Substitutions in an antibody Fv designed against a BolA family protein

The target is a BolA family transcriptional regulator from Alphaproteobacteria. The binding site spans helices, strands and their neighbouring loops, and is rich in histidine and charged residues.

Target sequence: MLKAQRIEEALKKVFQESSIDIVNDSEAHRGHAGYTDGETHFKVSIKSSKFSGMSRLQKHRCVHEALGPKLLSEIHALELQLTED

Starting Fv: VH: QVQLVESGGGVVRPGRSLRLSCAASGFTFSSYDMNWVRQAPGKGLEWVAYIKEDGSEKYYRDSVKGRFTISRDDSKNTLYLQMNSLRTEDTAVYYCARLFVISDDSGNRAYIMQVWGLGTTVTVSS VL: DIVMTQSPLSLSVTPGEPASISCRSSQSIDSDDSITGVDWYLQKPGHSPQLLIYLTSLRASGVPDRFSGSGSGTEYTLKISRVEAEDVGVYYCMQQHGHRFTFGQGTKLEIK

All structures and binding effects described here are computed, and none comes from experiment. Numbering is sequential along each chain and follows no antibody scheme. Binder residues are marked VH or VL, and unmarked residues belong to the target. Each variant is compared with the template, the best design so far, which is initially the starting Fv.

1. VH Ser30Gln, VH Ser103Thr and VH Asp105Asn together are predicted to weaken binding. In CDR-H1, VH Gln30 loses the serine's contact with His32. In CDR-H3, VH Thr103 keeps the backbone pairing with Leu78 and Leu80, while VH Asn105 rests against Gln81 without the aspartate's hydrogen bond. The template is unchanged.

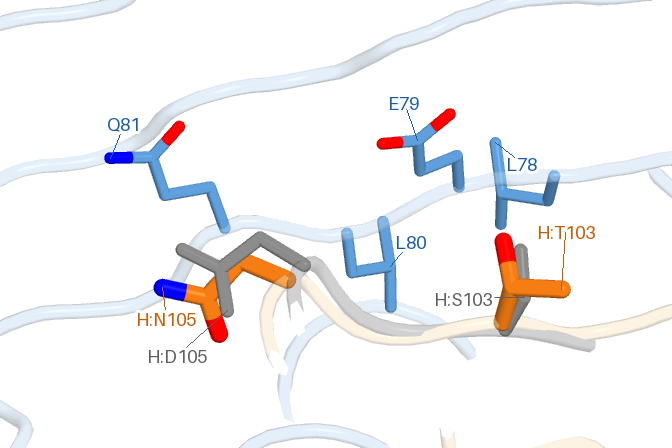
VH Ser103Thr and VH Asp105Asn beside Leu78 to Gln81, with old side chains gray, new ones orange and target residues blue. In every panel, a dashed line is a polar contact in that particular model; a bond that most other predictions lack is treated as absent in the text.

2. VH Tyr32Phe, in CDR-H1, is predicted to be harmless but brings no gain and is not adopted. Either ring lies against His76, suggesting that the hydroxyl is dispensable. VH Thr28 also picks up a contact with Tyr35.

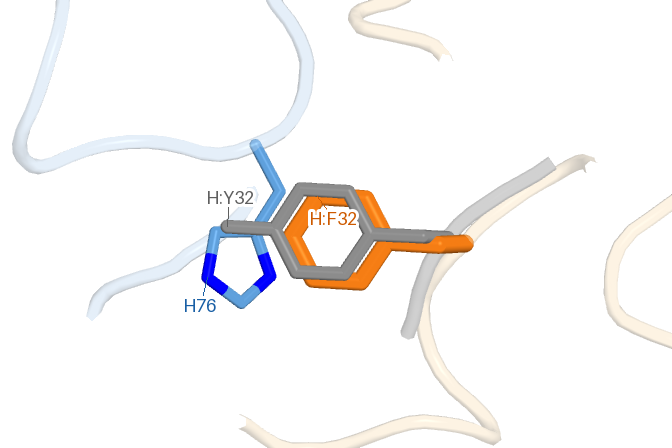
VH Tyr32Phe beside His76.

3. With VH Ser31Leu, VL Asp33Ile and VL Leu58Tyr, predicted binding is far weaker. In the template, the first two positions only graze the target, whereas VL Leu58 in CDR-L2 sits against the helical residues Arg61, His64 and Glu65. The variant cannot be placed reliably on the target, so the cause is unresolved.

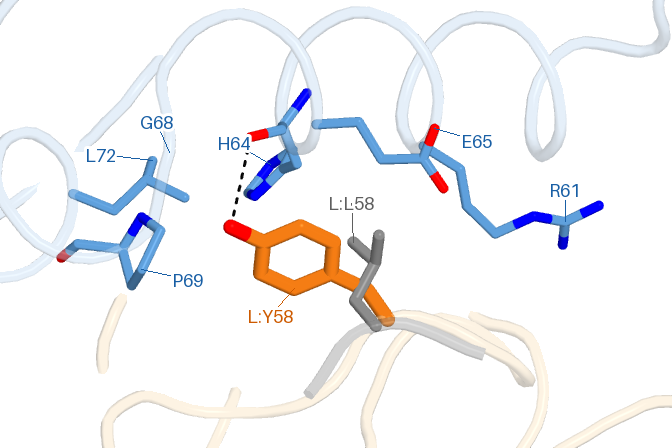
VL Leu58Tyr with Arg61, His64 and Glu65.

4. VH Glu53Leu, VL Ile35Gln and VL Leu55Phe are predicted to diminish binding greatly. Leucine in CDR-H2 cannot form the glutamate's hydrogen bonds to His29 and His41, and glutamine in CDR-L1 gives up the isoleucine's packing against Arg56 and His60. VL Phe55 covers more of the helix, adding His60 and His64, but the individual effects cannot be separated.

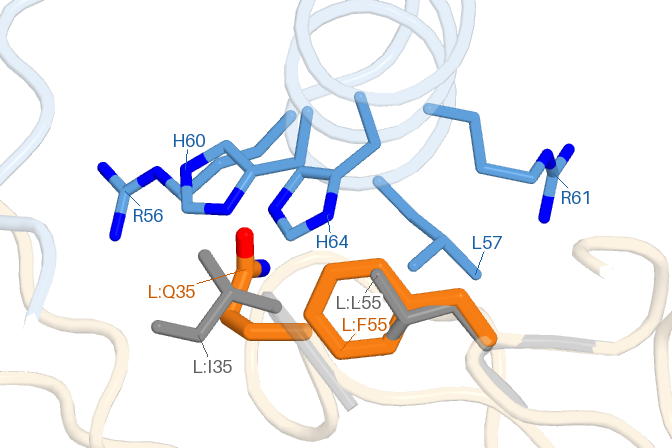
VL Leu55Phe and VL Ile35Gln with Arg56, Leu57, His60, Arg61 and His64.

5. VH Phe100Glu is predicted to be harmful. The CDR-H3 phenylalanine nestles among His64, Ile75, His76 and Ala77, while glutamate only brushes Ile75 and His76. A charged group probably suits this partly nonpolar patch poorly.

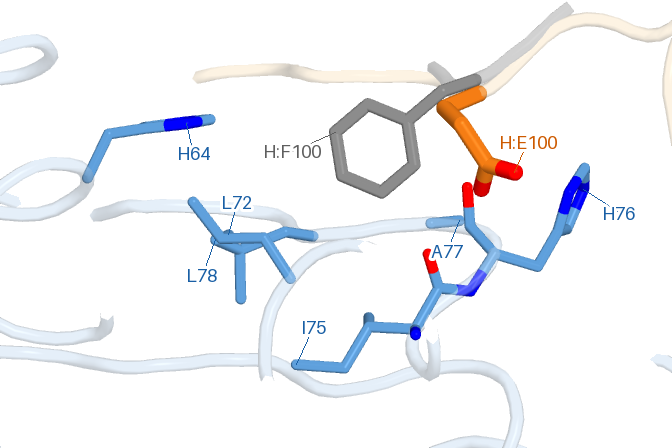
VH Phe100Glu among His64, Ile75, His76 and Ala77.

6. The variant with VH Ser30Gln, VH Asp104Arg and VH Asn108Asp is predicted to bind more weakly. The salt bridge from VH Asp104 to Arg56 gives way to two adjacent positive charges, a plausible penalty even though VL Asp33 now pairs with Arg56. VH Gln30 again loses His32, and VH Asp108 makes no stable target contact.

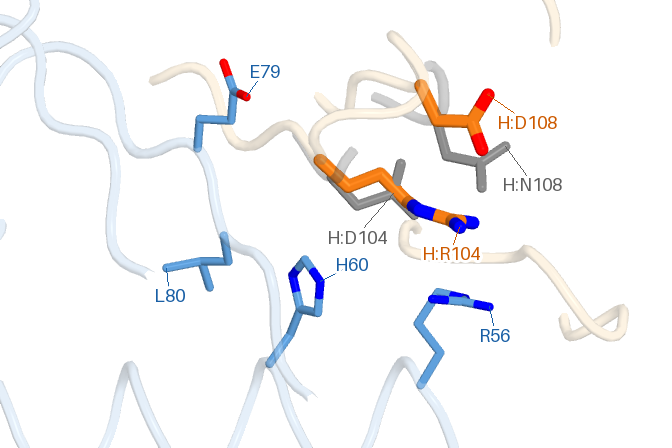
VH Asp104Arg and VH Asn108Asp with Arg56 and His60.

7. VH Asp104Tyr, VH Asp105Thr and VL Thr56Trp are predicted to weaken binding severely. They remove the CDR-H3 carboxylates that engage Arg56 and Gln81, and put a bulky ring where threonine skirts Arg61. No dependable model of the complex emerges, so none can be singled out.

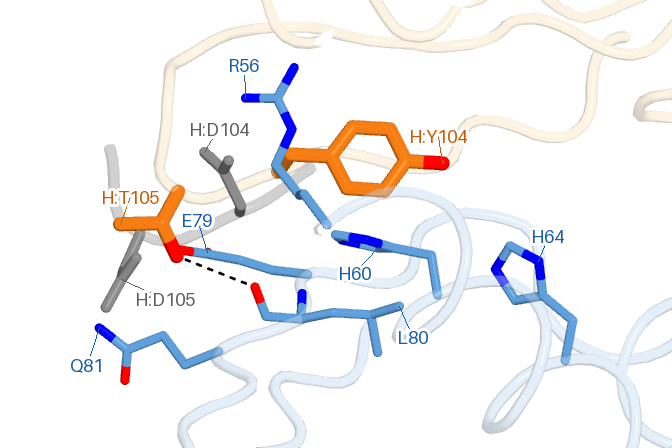
VH Asp104Tyr and VH Asp105Thr with Arg56, His60 and Gln81.

8. VH Ser106Asp leaves predicted binding about the same and is not kept. A marginal contact with Arg56 becomes a salt bridge, which may add little because VH Asp104 already pairs with that arginine.

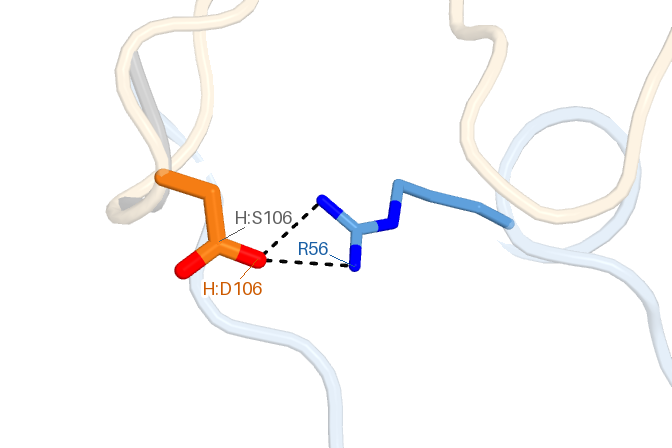
VH Ser106Asp beside Arg56.

9. VH Ser103Thr alone is predicted to diminish binding. Backbone pairing with Leu78 and Leu80 persists, the threonine touches Glu79, and VL Asp33 gains a salt bridge to Arg56, while VH Asp105 loses its hydrogen bond to Gln81. The branched side chain may fit the strand less well, though these mixed changes give no clear explanation.

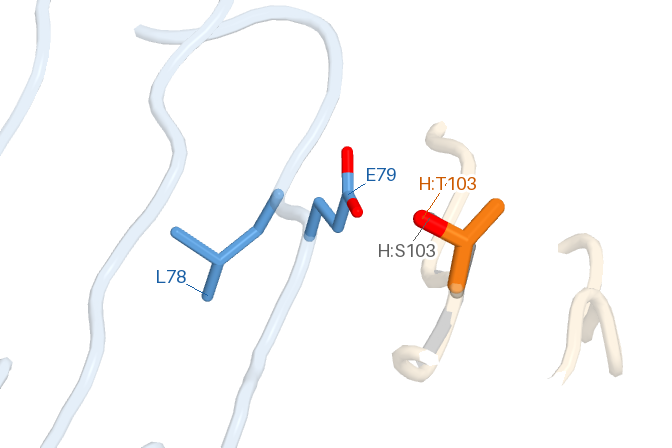
VH Ser103Thr beside Leu78 and Glu79.

10. VH Tyr32Phe, VH Glu53Ser and VH Phe100Leu together are predicted to be harmless, with no gain, and the template stands. The hydrogen bonds to His29 and His41 disappear, and VH Leu100 retains only His76. New contacts may compensate: VH Phe32 reaches Ile75, VH Asp33 hydrogen-bonds to His76, and VH Arg98 bonds to the Ser73 backbone.

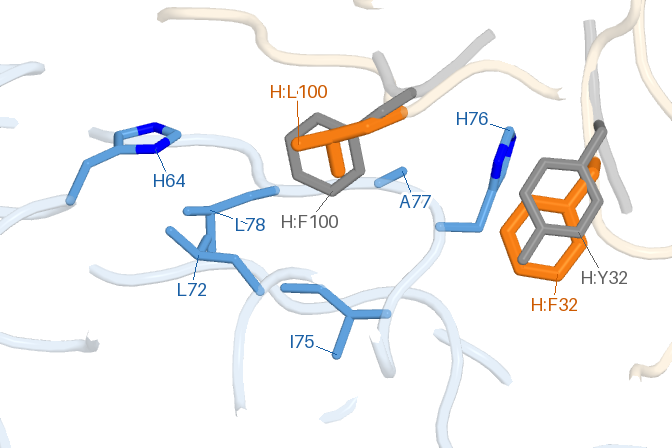
VH Phe100Leu and VH Tyr32Phe with His64, Ile75 and His76.

11. VL Tyr54Arg, in the framework, is predicted to boost binding and enters the template. Tyrosine packs against His64 and hydrogen-bonds to it, whereas arginine only lightly touches His64 and Leu72. The bond from VH Asp105 to Gln81 is also lost, as is CDR-L2 packing against Leu57 and Glu65. The contacts do not explain the gain.

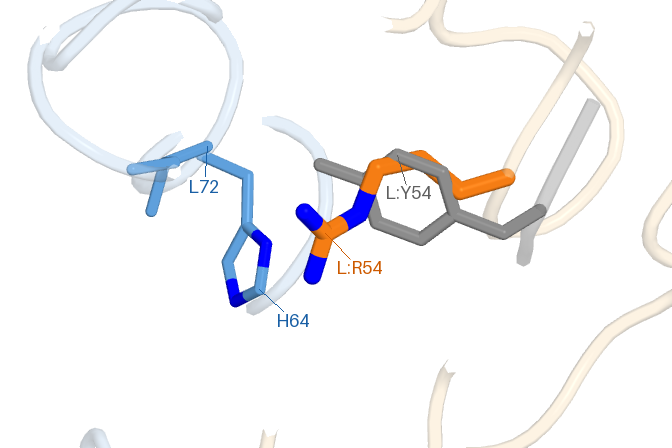
VL Tyr54Arg near His64 and Leu72.

12. VL Thr56Arg is predicted to be harmful and is dropped. The CDR-L2 threonine hardly reaches the target's Arg61, and its replacement brings a positive charge close to that residue, probably causing repulsion.

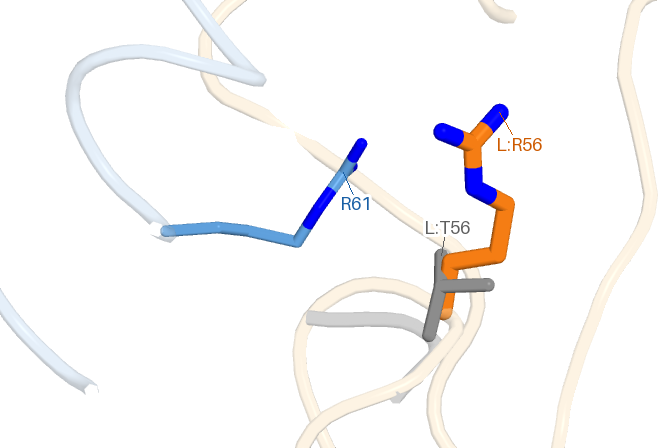
VL Thr56Arg near Arg61.

13. With VH Ile102Thr, predicted binding is stronger, and this variant becomes the template. Threonine preserves the isoleucine's packing against His64 and adds hydrogen bonds to His60 and His64, so a small hydroxyl side chain appears to suit these histidines. Elsewhere, VH Tyr32 meets Ile75, VH Asp33 bonds to His76, and VH Arg98 bonds to the Ser73 backbone.

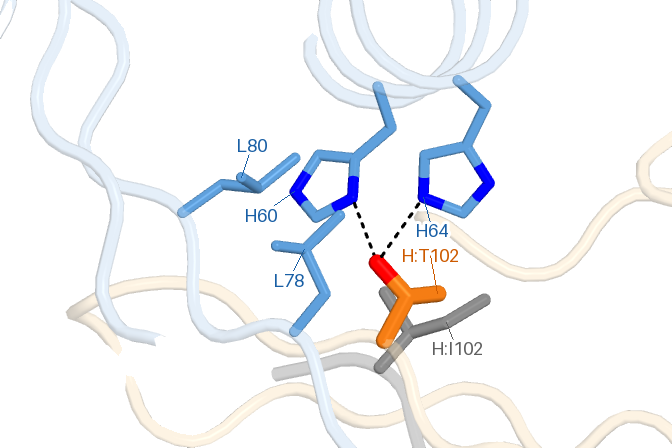
VH Ile102Thr with His60, His64, Leu78 and Leu80.

14. VH Ser31Asp is predicted to be neutral and is not carried forward. Serine simply rests on Thr40, while aspartate also hydrogen-bonds to it, touches His41 and bonds through its backbone to His76. The cost of desolvating a charge, or the lost contact between VH Tyr32 and Ile75, may offset these additions.

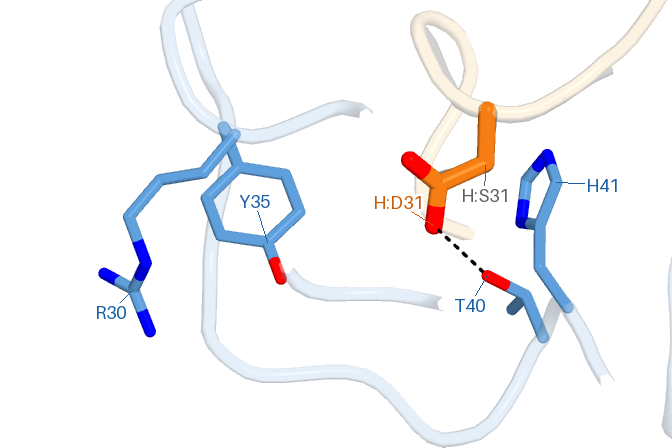
VH Ser31Asp near Thr40 and His41.

15. Combining VH Ser31Tyr, VL Asp30Phe and VL Asp33Gln is predicted to weaken binding. The tyrosine adds His41 to the Thr40 contact, and the glutamine forms a hydrogen bond to Arg56. However, VL Phe30 finds no steady partner where aspartate grazed Leu57, and VH Tyr32 leaves Ile75. Removing two negative charges near an arginine-bearing helix may contribute.

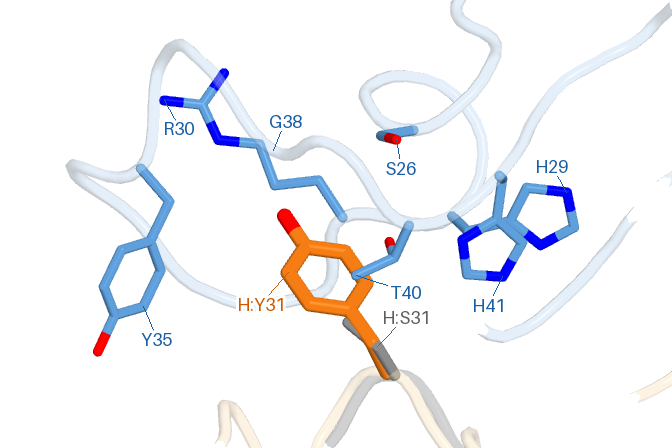
VH Ser31Tyr with His29, Tyr35, Thr40 and His41.

16. VL Thr56Ile leaves predicted binding essentially unchanged, and the template is retained. A glancing contact shifts from Arg61 to Leu57. VH Glu53 gains packing against His29, while VL Leu55 loses it against Leu57.

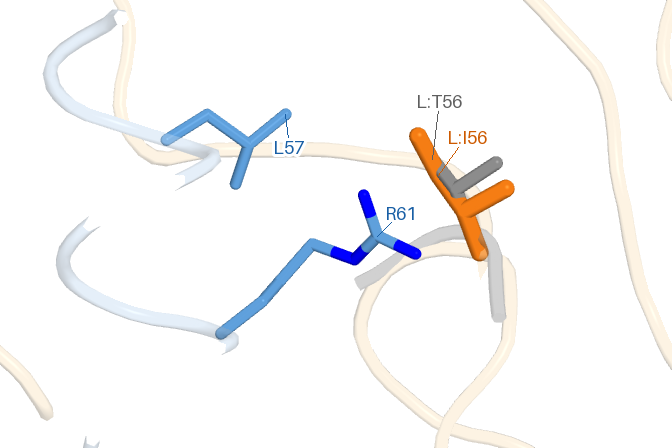
VL Thr56Ile near Leu57 and Arg61.

17. VL Thr36Asn, VL Thr56Ile and VL Leu58Val together are predicted to strengthen binding, and all are adopted. VL Ile56 now lies against Arg61, and VL Val58 adds Glu65 to the leucine's contacts with Arg61 and His64. VL Asn36, like the threonine, only skims Leu57. VH Glu53 gains a hydrogen bond to His29, and VH Tyr32 loses Ile75. CDR-L2 may fit the helix better, but since VL Thr56Ile alone is neutral, the gain seems to need at least one of its companions.

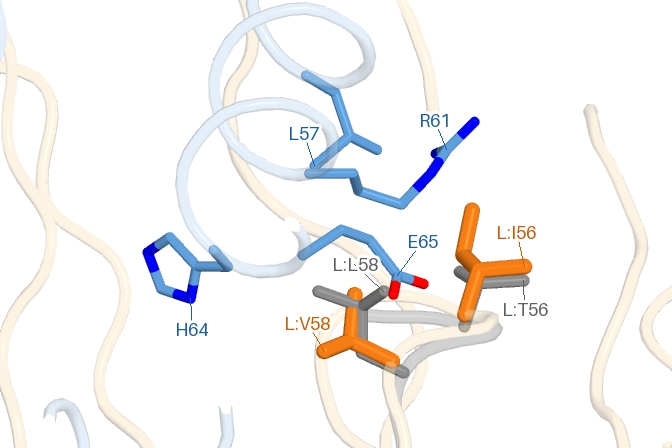
VL Leu58Val and VL Thr56Ile with Leu57, Arg61, His64 and Glu65.

Variant 17 is the best design overall and is predicted to bind far more tightly than the starting Fv. It carries VH Ile102Thr, VL Thr36Asn, VL Tyr54Arg, VL Thr56Ile and VL Leu58Val.

Final Fv: VH: QVQLVESGGGVVRPGRSLRLSCAASGFTFSSYDMNWVRQAPGKGLEWVAYIKEDGSEKYYRDSVKGRFTISRDDSKNTLYLQMNSLRTEDTAVYYCARLFVTSDDSGNRAYIMQVWGLGTTVTVSS VL: DIVMTQSPLSLSVTPGEPASISCRSSQSIDSDDSINGVDWYLQKPGHSPQLLIRLISVRASGVPDRFSGSGSGTEYTLKISRVEAEDVGVYYCMQQHGHRFTFGQGTKLEIK

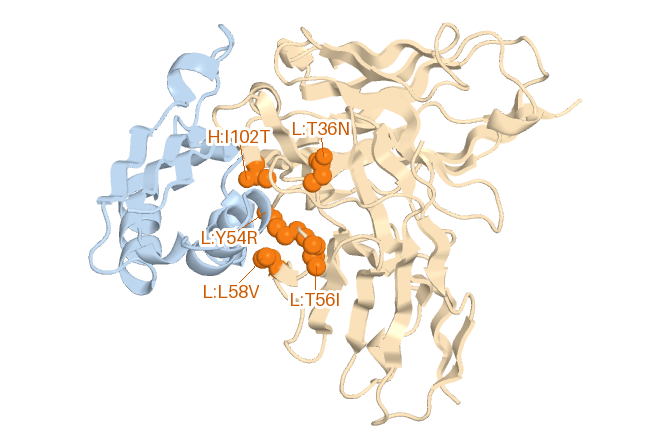
The final complex, with the target pale blue, the binder pale orange and side chains that differ from the start as orange spheres.

The predictions favor a binder whose CDR-H3 pairs its backbone, at VH Val101 and VH Ser103, with His76, Leu78 and Leu80. Around that pairing they favor a nonpolar side chain such as phenylalanine at VH 100, threonine at VH 102 for His60 and His64, serine over threonine at VH 103, and probably an acid at VH 104 facing Arg56. An aromatic ring at VH 32 covers His76. VH Glu53 bonds to His29 and His41, although one combination tolerates its loss.

On the helix, the favored arrangement has aliphatic side chains at VL 35, 55, 56 and 58, with arginine at VL 54, which in the final model hydrogen-bonds to His64 and packs against Leu72. The predictions argue against an acid at VH 100 and against positive charge directly beside the target's Arg61 or, less certainly, Arg56. Combinations introducing bulkier residues also fare poorly, and extra polar contacts at VH 31 or VH 106 bring no predicted benefit on their own.